Client: The target is 40S ribosomal protein S19 from Euryarchaeota: MQKRQIDIVKNHILRRFLNKTMIGMNYVNRQNIHVKKIGGDIVQKAIDELIKDGFLETHHKDCISINPRMLKSIGEHLEKS

The starting antibody Fv is: VH: QVQLQESGPGLVKPSETLSLTCTVSGFSVSGYDLHWVRQAPGKGLEWLGVIEDDGDTSYNTPFTSRLTISVDTSKNQFSLKLSSVTAADTAVYYCARQDRGALDHWGQGTLVTVSS VL: EIVLTQSPDFQSVTPKEKVTITCRASQSVSYNLHWYQQKPDQSPKLLIKHISILASGIPSRFSGSGSGTDFTLTINSLEAEDAATYYCQQRYSDPWTFGQGTKLEIK

Computed backbone of the complex, before any changes:
Amino acid sequence: MQKRQIDIVKNHILRRFLNKTMIGMNYVNRQNIHVKKIGGDIVQKAIDELIKDGFLETHHKDCISINPRMLKSIGEHLEKS
Amino acid sequence: QVQLQESGPGLVKPSETLSLTCTVSGFSVSGYDLHWVRQAPGKGLEWLGVIEDDGDTSYNTPFTSRLTISVDTSKNQFSLKLSSVTAADTAVYYCARQDRGALDHWGQGTLVTVSS
Amino acid sequence: EIVLTQSPDFQSVTPKEKVTITCRASQSVSYNLHWYQQKPDQSPKLLIKHISILASGIPSRFSGSGSGTDFTLTINSLEAEDAATYYCQQRYSDPWTFGQGTKLEIK
Repeated sequence: MQKRQIDIVKNHILRRFLNKTMIGMNYVNRQNIHVKKIGGDIVQKAIDELIKDGFLETHHKDCISINPRMLKSIGEHLEKS
Repeated sequence: QVQLQESGPGLVKPSETLSLTCTVSGFSVSGYDLHWVRQAPGKGLEWLGVIEDDGDTSYNTPFTSRLTISVDTSKNQFSLKLSSVTAADTAVYYCARQDRGALDHWGQGTLVTVSS
Repeated sequence: EIVLTQSPDFQSVTPKEKVTITCRASQSVSYNLHWYQQKPDQSPKLLIKHISILASGIPSRFSGSGSGTDFTLTINSLEAEDAATYYCQQRYSDPWTFGQGTKLEIK
């Protein structure tokens, strides 16, 4: 069974955010998020799902970062992936 | 098993280039941010730089003109070159993998001595 | 550059005692504060990530706490194998920086 493409993109975004310290008040504009060989519409949908999951939080409508309260849960999620 | 191993000459002459290779196993170099850290004898840890999974590099300020970090995905290796070395560059050099913001695996370290 | 200042530089401790090591950052590092353990003649080992999350395989006697600029590593019942140098480290801002280290010895 193949993973959905959007799940792969979601995990890539989470790893990048953790690696780039985009946690809590260190946020970035979601329109600046790009993933090689992935369309912008899929990237933005992946961001929406991560917000719905609670893994990302929003700032000023268009900015996002890792939800610090979910750091342990995100780590556990990525270890399963 | 995730493993990293540094290799290269243990002795380098002043003004020459220090060249080290980190060979990794248990993961692909193309999937992680990869770091070099050094430790002068009896001193603390000093971050040298990183090569990111997309190939971008960032170097600590004192080393920006002398340091090159590169990756060879076909050999599953990444490398450090530090030019124009002096005795101040004598240290144990570590390669390390970044996973989710922290350096979760380190090599064993290799001592490089800069001496005539 | 963010300077991390650890306290104390050195501590001689009796087994089974509680040990506290502090790390103070020159400015906020948010959640990007990690702890490493380095035993004599060994490479560093990740101990705690993001202030308080134990790395895999690390005993529960280790814990981390703090926020903003002030952070603490605690060993609740010291064992002889915990003799090592401990470093805090931040990556909130480039360059990555380490504290100067805290050396723990037994006795």

Consultant: All structures here are modelled, and the effects on binding are predicted from them rather than measured.

Client: Numbering each chain sequentially, what does tryptophan in place of VH Arg100, in CDR-H3, do?

Consultant: Predicted affinity decreases. A flexible, positive side chain becomes a bulky aromatic one, but neither design has a reliable placement on the target, so contacts cannot explain the loss. The starting design remains the parent, the best so far, on which the next mutation is made.

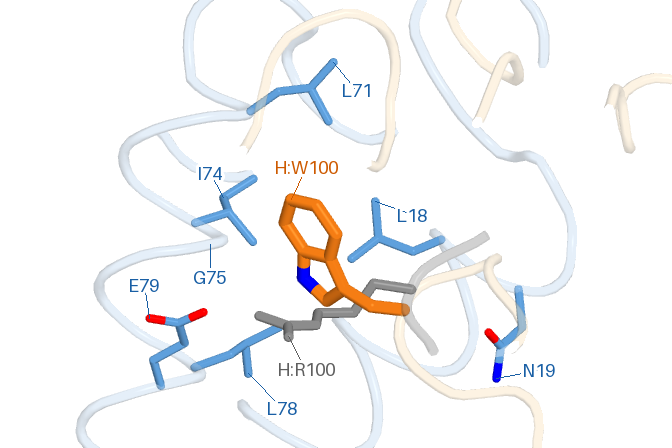
Tryptophan (orange) in place of VH Arg100 (gray), with target residues in blue, including Leu18, Asn19, Leu78 and Glu79. Here and below, any dashes link polar atoms that lie close in one sampled model; the text counts only contacts that most of the models share.

Client: And lysine in place of VL Arg91, in CDR-L3?

Consultant: Predicted binding is about the same, so the parent stays. The mutation conserves the positive charge, and how the Fv sits on the target is still uncertain.

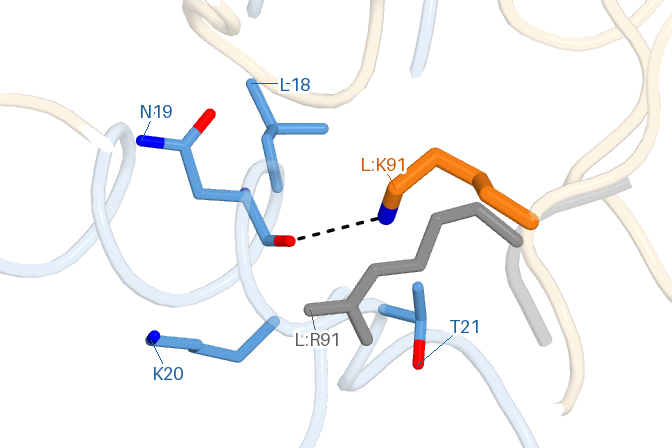
Lysine in place of VL Arg91, with target Leu18, Asn19, Lys20 and Thr21.

Client: What about histidine in place of VL Asn32, in CDR-L1?

Consultant: It is predicted to impair binding and is dropped. The ring is larger than the amide it replaces, but with no trustworthy pose I cannot say whether size is the cause.

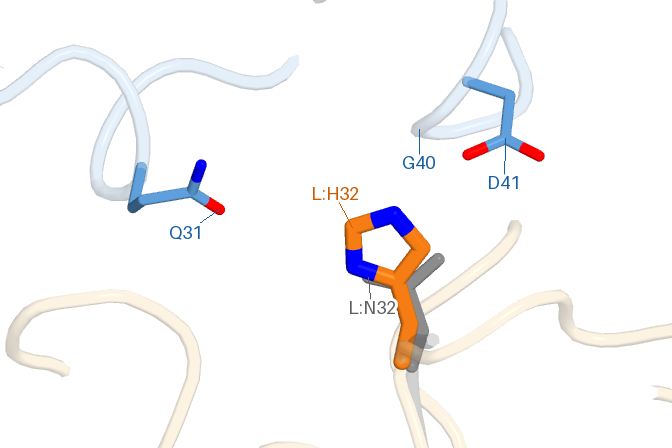
Histidine in place of VL Asn32, with the old binder laid onto the new pose and target Gln31, Gly40 and Asp41 drawn.

Client: The next round puts isoleucine in place of VL Tyr31, in the same loop.

Consultant: The predicted effect is negative, so tyrosine stays. An aromatic ring and its hydroxyl are lost, though both models are too uncertain to show what they touched.

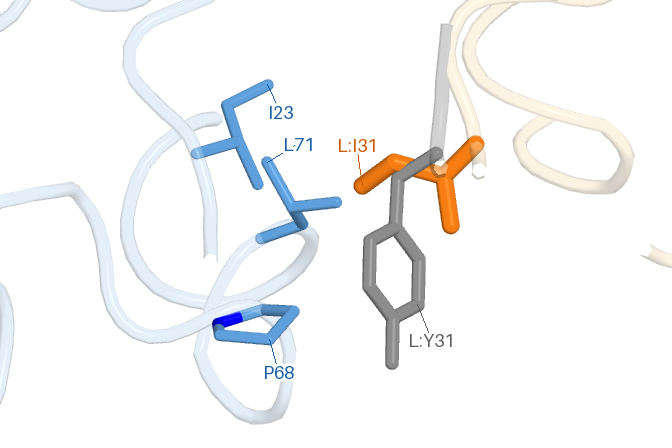
Isoleucine in place of VL Tyr31, with target Ile23, Pro68 and Leu71.

Client: How does isoleucine fare in place of VL His50, in CDR-L2?

Consultant: It is inferior by the score and is not kept. Trading a polar ring for a branched hydrocarbon leaves the binding mode unresolved.

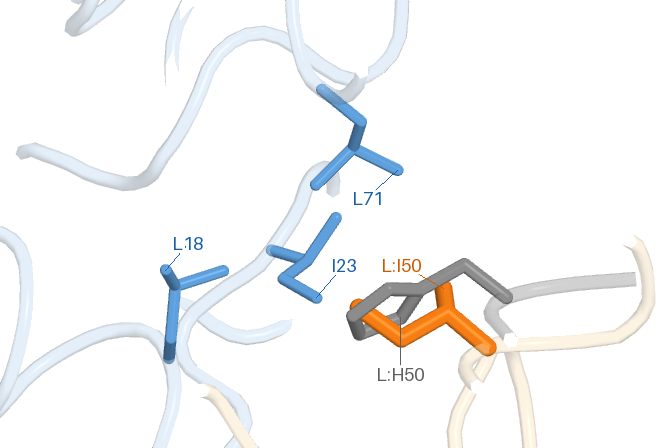
Isoleucine in place of VL His50, with target Leu18, Ile23 and Leu71.

Client: Back in CDR-H3, what about tyrosine in place of VH Gln98?

Consultant: That is predicted to be harmful, and the parent stands. Tyrosine is larger and more rigid than glutamine, but neither version docks convincingly enough to reveal a cause.

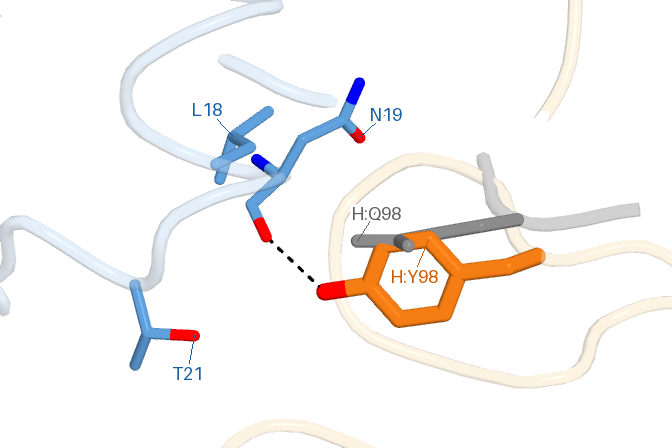
Tyrosine in place of VH Gln98, with target Leu18, Asn19 and Thr21.

Client: And asparagine in place of VH Asp33, in CDR-H1?

Consultant: Predicted affinity decreases, so aspartate is retained. Asparagine has nearly the same shape without the negative charge, which suggests the charge matters, although there is no dependable pose to identify a partner.

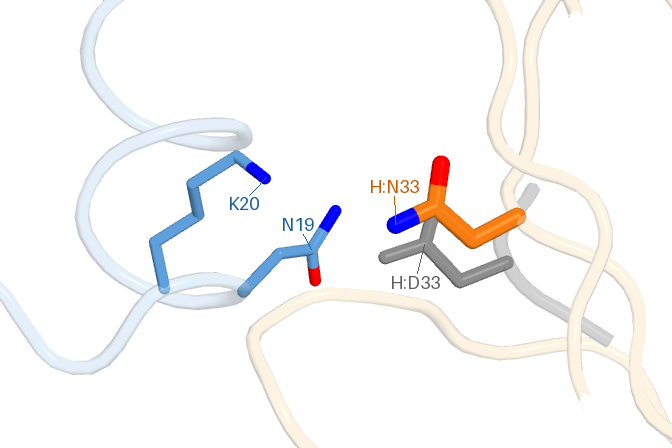
Asparagine in place of VH Asp33, with target Asn19 and Lys20.

Client: What happens with leucine in place of VH Gln98?

Consultant: It is predicted to improve binding, and this design becomes the parent. The previously uncertain Fv now takes a defined position, with VH Leu98 resting against target Asn19. Since tyrosine did worse than glutamine, I infer that this spot suits a nonpolar side chain of moderate size.

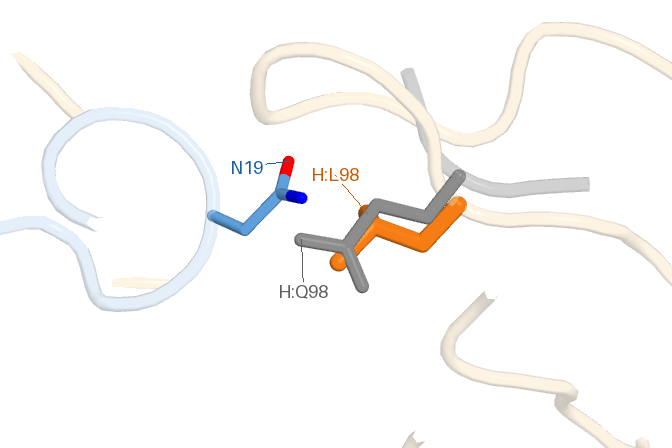
Leucine in place of VH Gln98, with target Asn19.

Client: Then what about phenylalanine in place of that VH Leu98?

Consultant: Predicted affinity decreases sharply. Where leucine lay against target Asn19, the model no longer settles on a credible complex. Hydrophobicity alone seems insufficient: both aromatics tried here lose, probably because a ring is too bulky. Leucine stays.

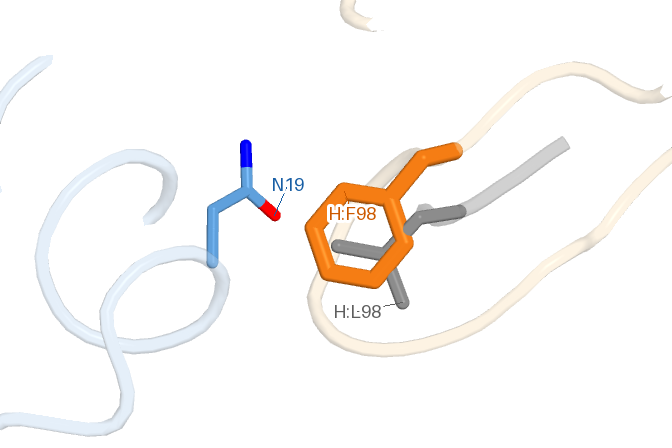
Phenylalanine in place of VH Leu98, with target Asn19.

Client: How about phenylalanine in place of VL Ile53, in CDR-L2?

Consultant: The predicted effect is negative, and the parent is unchanged. Isoleucine contacts target Leu71 and Lys72 on a helix. Phenylalanine keeps Lys72 but exchanges Leu71 for Gly75, which has no side chain and likely makes a poorer hydrophobic partner.

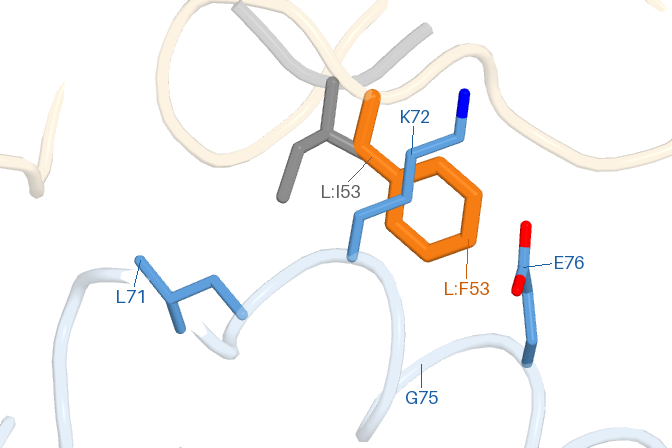
Phenylalanine in place of VL Ile53, with target Leu71, Lys72, Gly75 and Glu76.

Client: The next round has proline in place of VH Asp53, in CDR-H2.

Consultant: It is predicted to be harmless, but brings no gain and is not adopted. The aspartate only grazes target Lys20, and proline makes no lasting contact. The salt bridge from VH Asp33 to Lys20 also disappears, and the contacts do not explain why that costs so little.

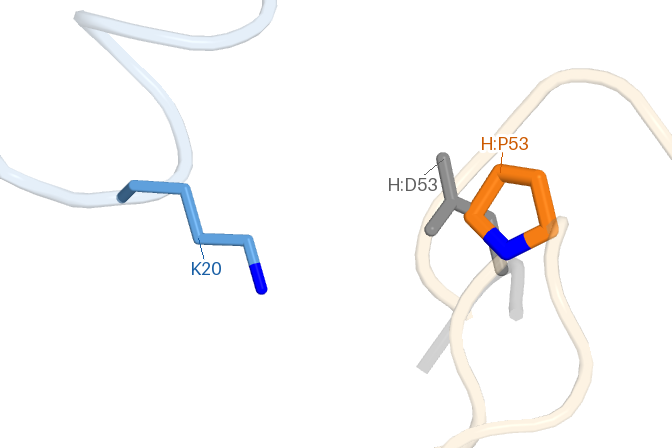
Proline in place of VH Asp53, with target Lys20.

Client: And valine in place of VL Asn32?

Consultant: The two are about level by the score, so asparagine stays. Both sit against target Thr21, suggesting that either compact side chain fits. VL Arg91 gains a hydrogen bond to Thr21, with no evident net benefit.

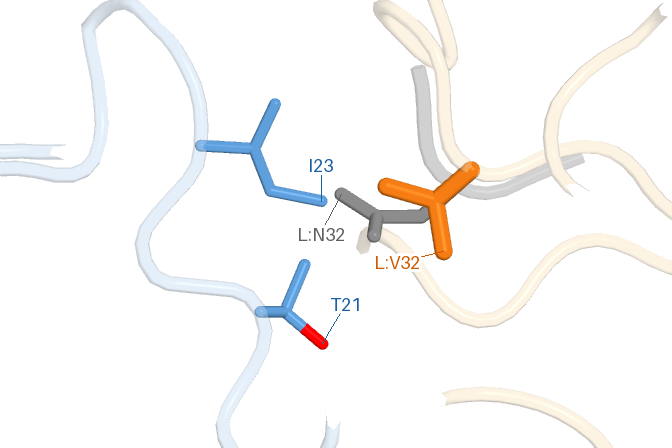
Valine in place of VL Asn32, with target Thr21 and Ile23.

Client: What does leucine do in place of VH Arg100?

Consultant: Predicted affinity increases, and the mutation joins VH Leu98 in the parent. Arginine lies against target Arg15, Leu18 and Leu78 and forms a salt bridge with Glu79, but it also brings its positive charge close to Arg15. Leucine gives up Leu78 and Glu79 while keeping the packing against Arg15 and Leu18 and the backbone hydrogen bond to Asn19.

Relief of charge repulsion plausibly outweighs the lost salt bridge. Tryptophan also removed the charge and did worse, albeit in an earlier parent, so size or shape probably matters too.

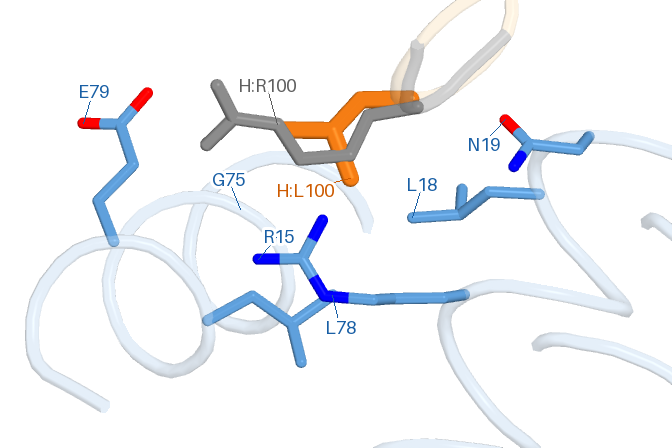
Leucine in place of VH Arg100, with target residues including Arg15, Leu18, Asn19, Leu78 and Glu79.

Client: What about lysine in place of VL Trp96, in CDR-L3?

Consultant: This is predicted to be helpful and is carried forward with both leucines. Neither residue touches the target consistently, so direct contacts do not account for the gain. An effect on neighbouring loops or on VH and VL pairing is possible, but that is conjecture.

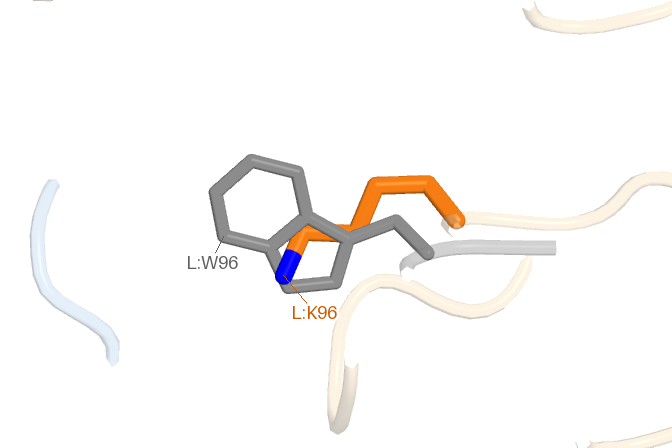
Lysine in place of VL Trp96, with no target residue close enough to be drawn.

Client: And next door, isoleucine in place of VL Pro95?

Consultant: The predicted effect is neutral, and proline is retained. The position has no stable contact with the target either way. Elsewhere, VH Leu100 picks up target Leu78, without a clear advantage.

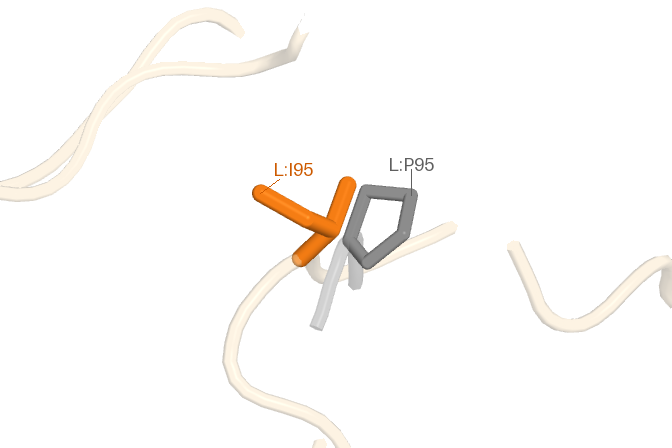
Isoleucine in place of VL Pro95, with no target residue near enough to be shown.

Client: How does leucine fare in place of VL Tyr31?

Consultant: It is predicted to impair binding, so the parent stays. Tyrosine spans target Ile23, Pro68 and Leu71, whereas leucine reaches only Pro68, and a new contact between VH Leu100 and target Leu78 does not compensate. Isoleucine also lost here, suggesting that this hydrophobic patch needs the reach of a broad ring.

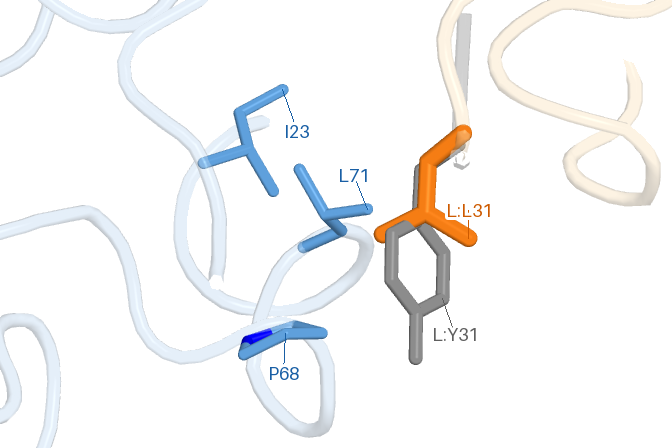
Leucine in place of VL Tyr31, with target Ile23, Pro68 and Leu71.

Client: Which design is best overall?

Consultant: The one with leucine in place of both VH Gln98 and VH Arg100, and lysine in place of VL Trp96. It is far superior to the start by the score, and its interface is predicted with moderate confidence. Its sequence is: VH: QVQLQESGPGLVKPSETLSLTCTVSGFSVSGYDLHWVRQAPGKGLEWLGVIEDDGDTSYNTPFTSRLTISVDTSKNQFSLKLSSVTAADTAVYYCARLDLGALDHWGQGTLVTVSS VL: EIVLTQSPDFQSVTPKEKVTITCRASQSVSYNLHWYQQKPDQSPKLLIKHISILASGIPSRFSGSGSGTDFTLTINSLEAEDAATYYCQQRYSDPKTFGQGTKLEIK

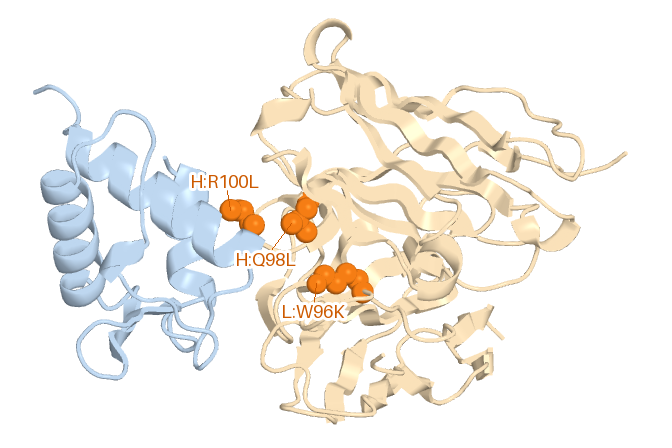
The whole final complex, with the target pale blue, the binder pale orange and side chains that differ from the start as orange spheres.

Client: So what does this target want from a binder?

Consultant: The predictions favor medium-sized aliphatic side chains in CDR-H3: VH Leu98 against target Asn19, and VH Leu100 against Arg15 and Leu18. Asn19 looks like an anchor, hydrogen bonding with the backbone of VH Leu100 and Gly101, and through its own backbone with VL Arg91.

Acidic residues meet the nearby positive charges. In the final model, VH Asp33, Glu52 and Asp53 form salt bridges with target Lys20, and VH Asp99 with target Arg15, although Asp53 was replaceable in an earlier parent.

VL covers the hydrophobic patch, with the aromatic Tyr31 across target Ile23, Pro68 and Leu71, and VL His50 and Ile53 also on Leu71. A compact residue at VL 32 suits target Thr21, and lysine is preferred to tryptophan at VL 96 for unclear reasons.

The predictions argue against aromatics at VH 98 or 100, a positive charge beside target Arg15, neutralizing VH Asp33, and VL mutations that give up contact with target Leu71.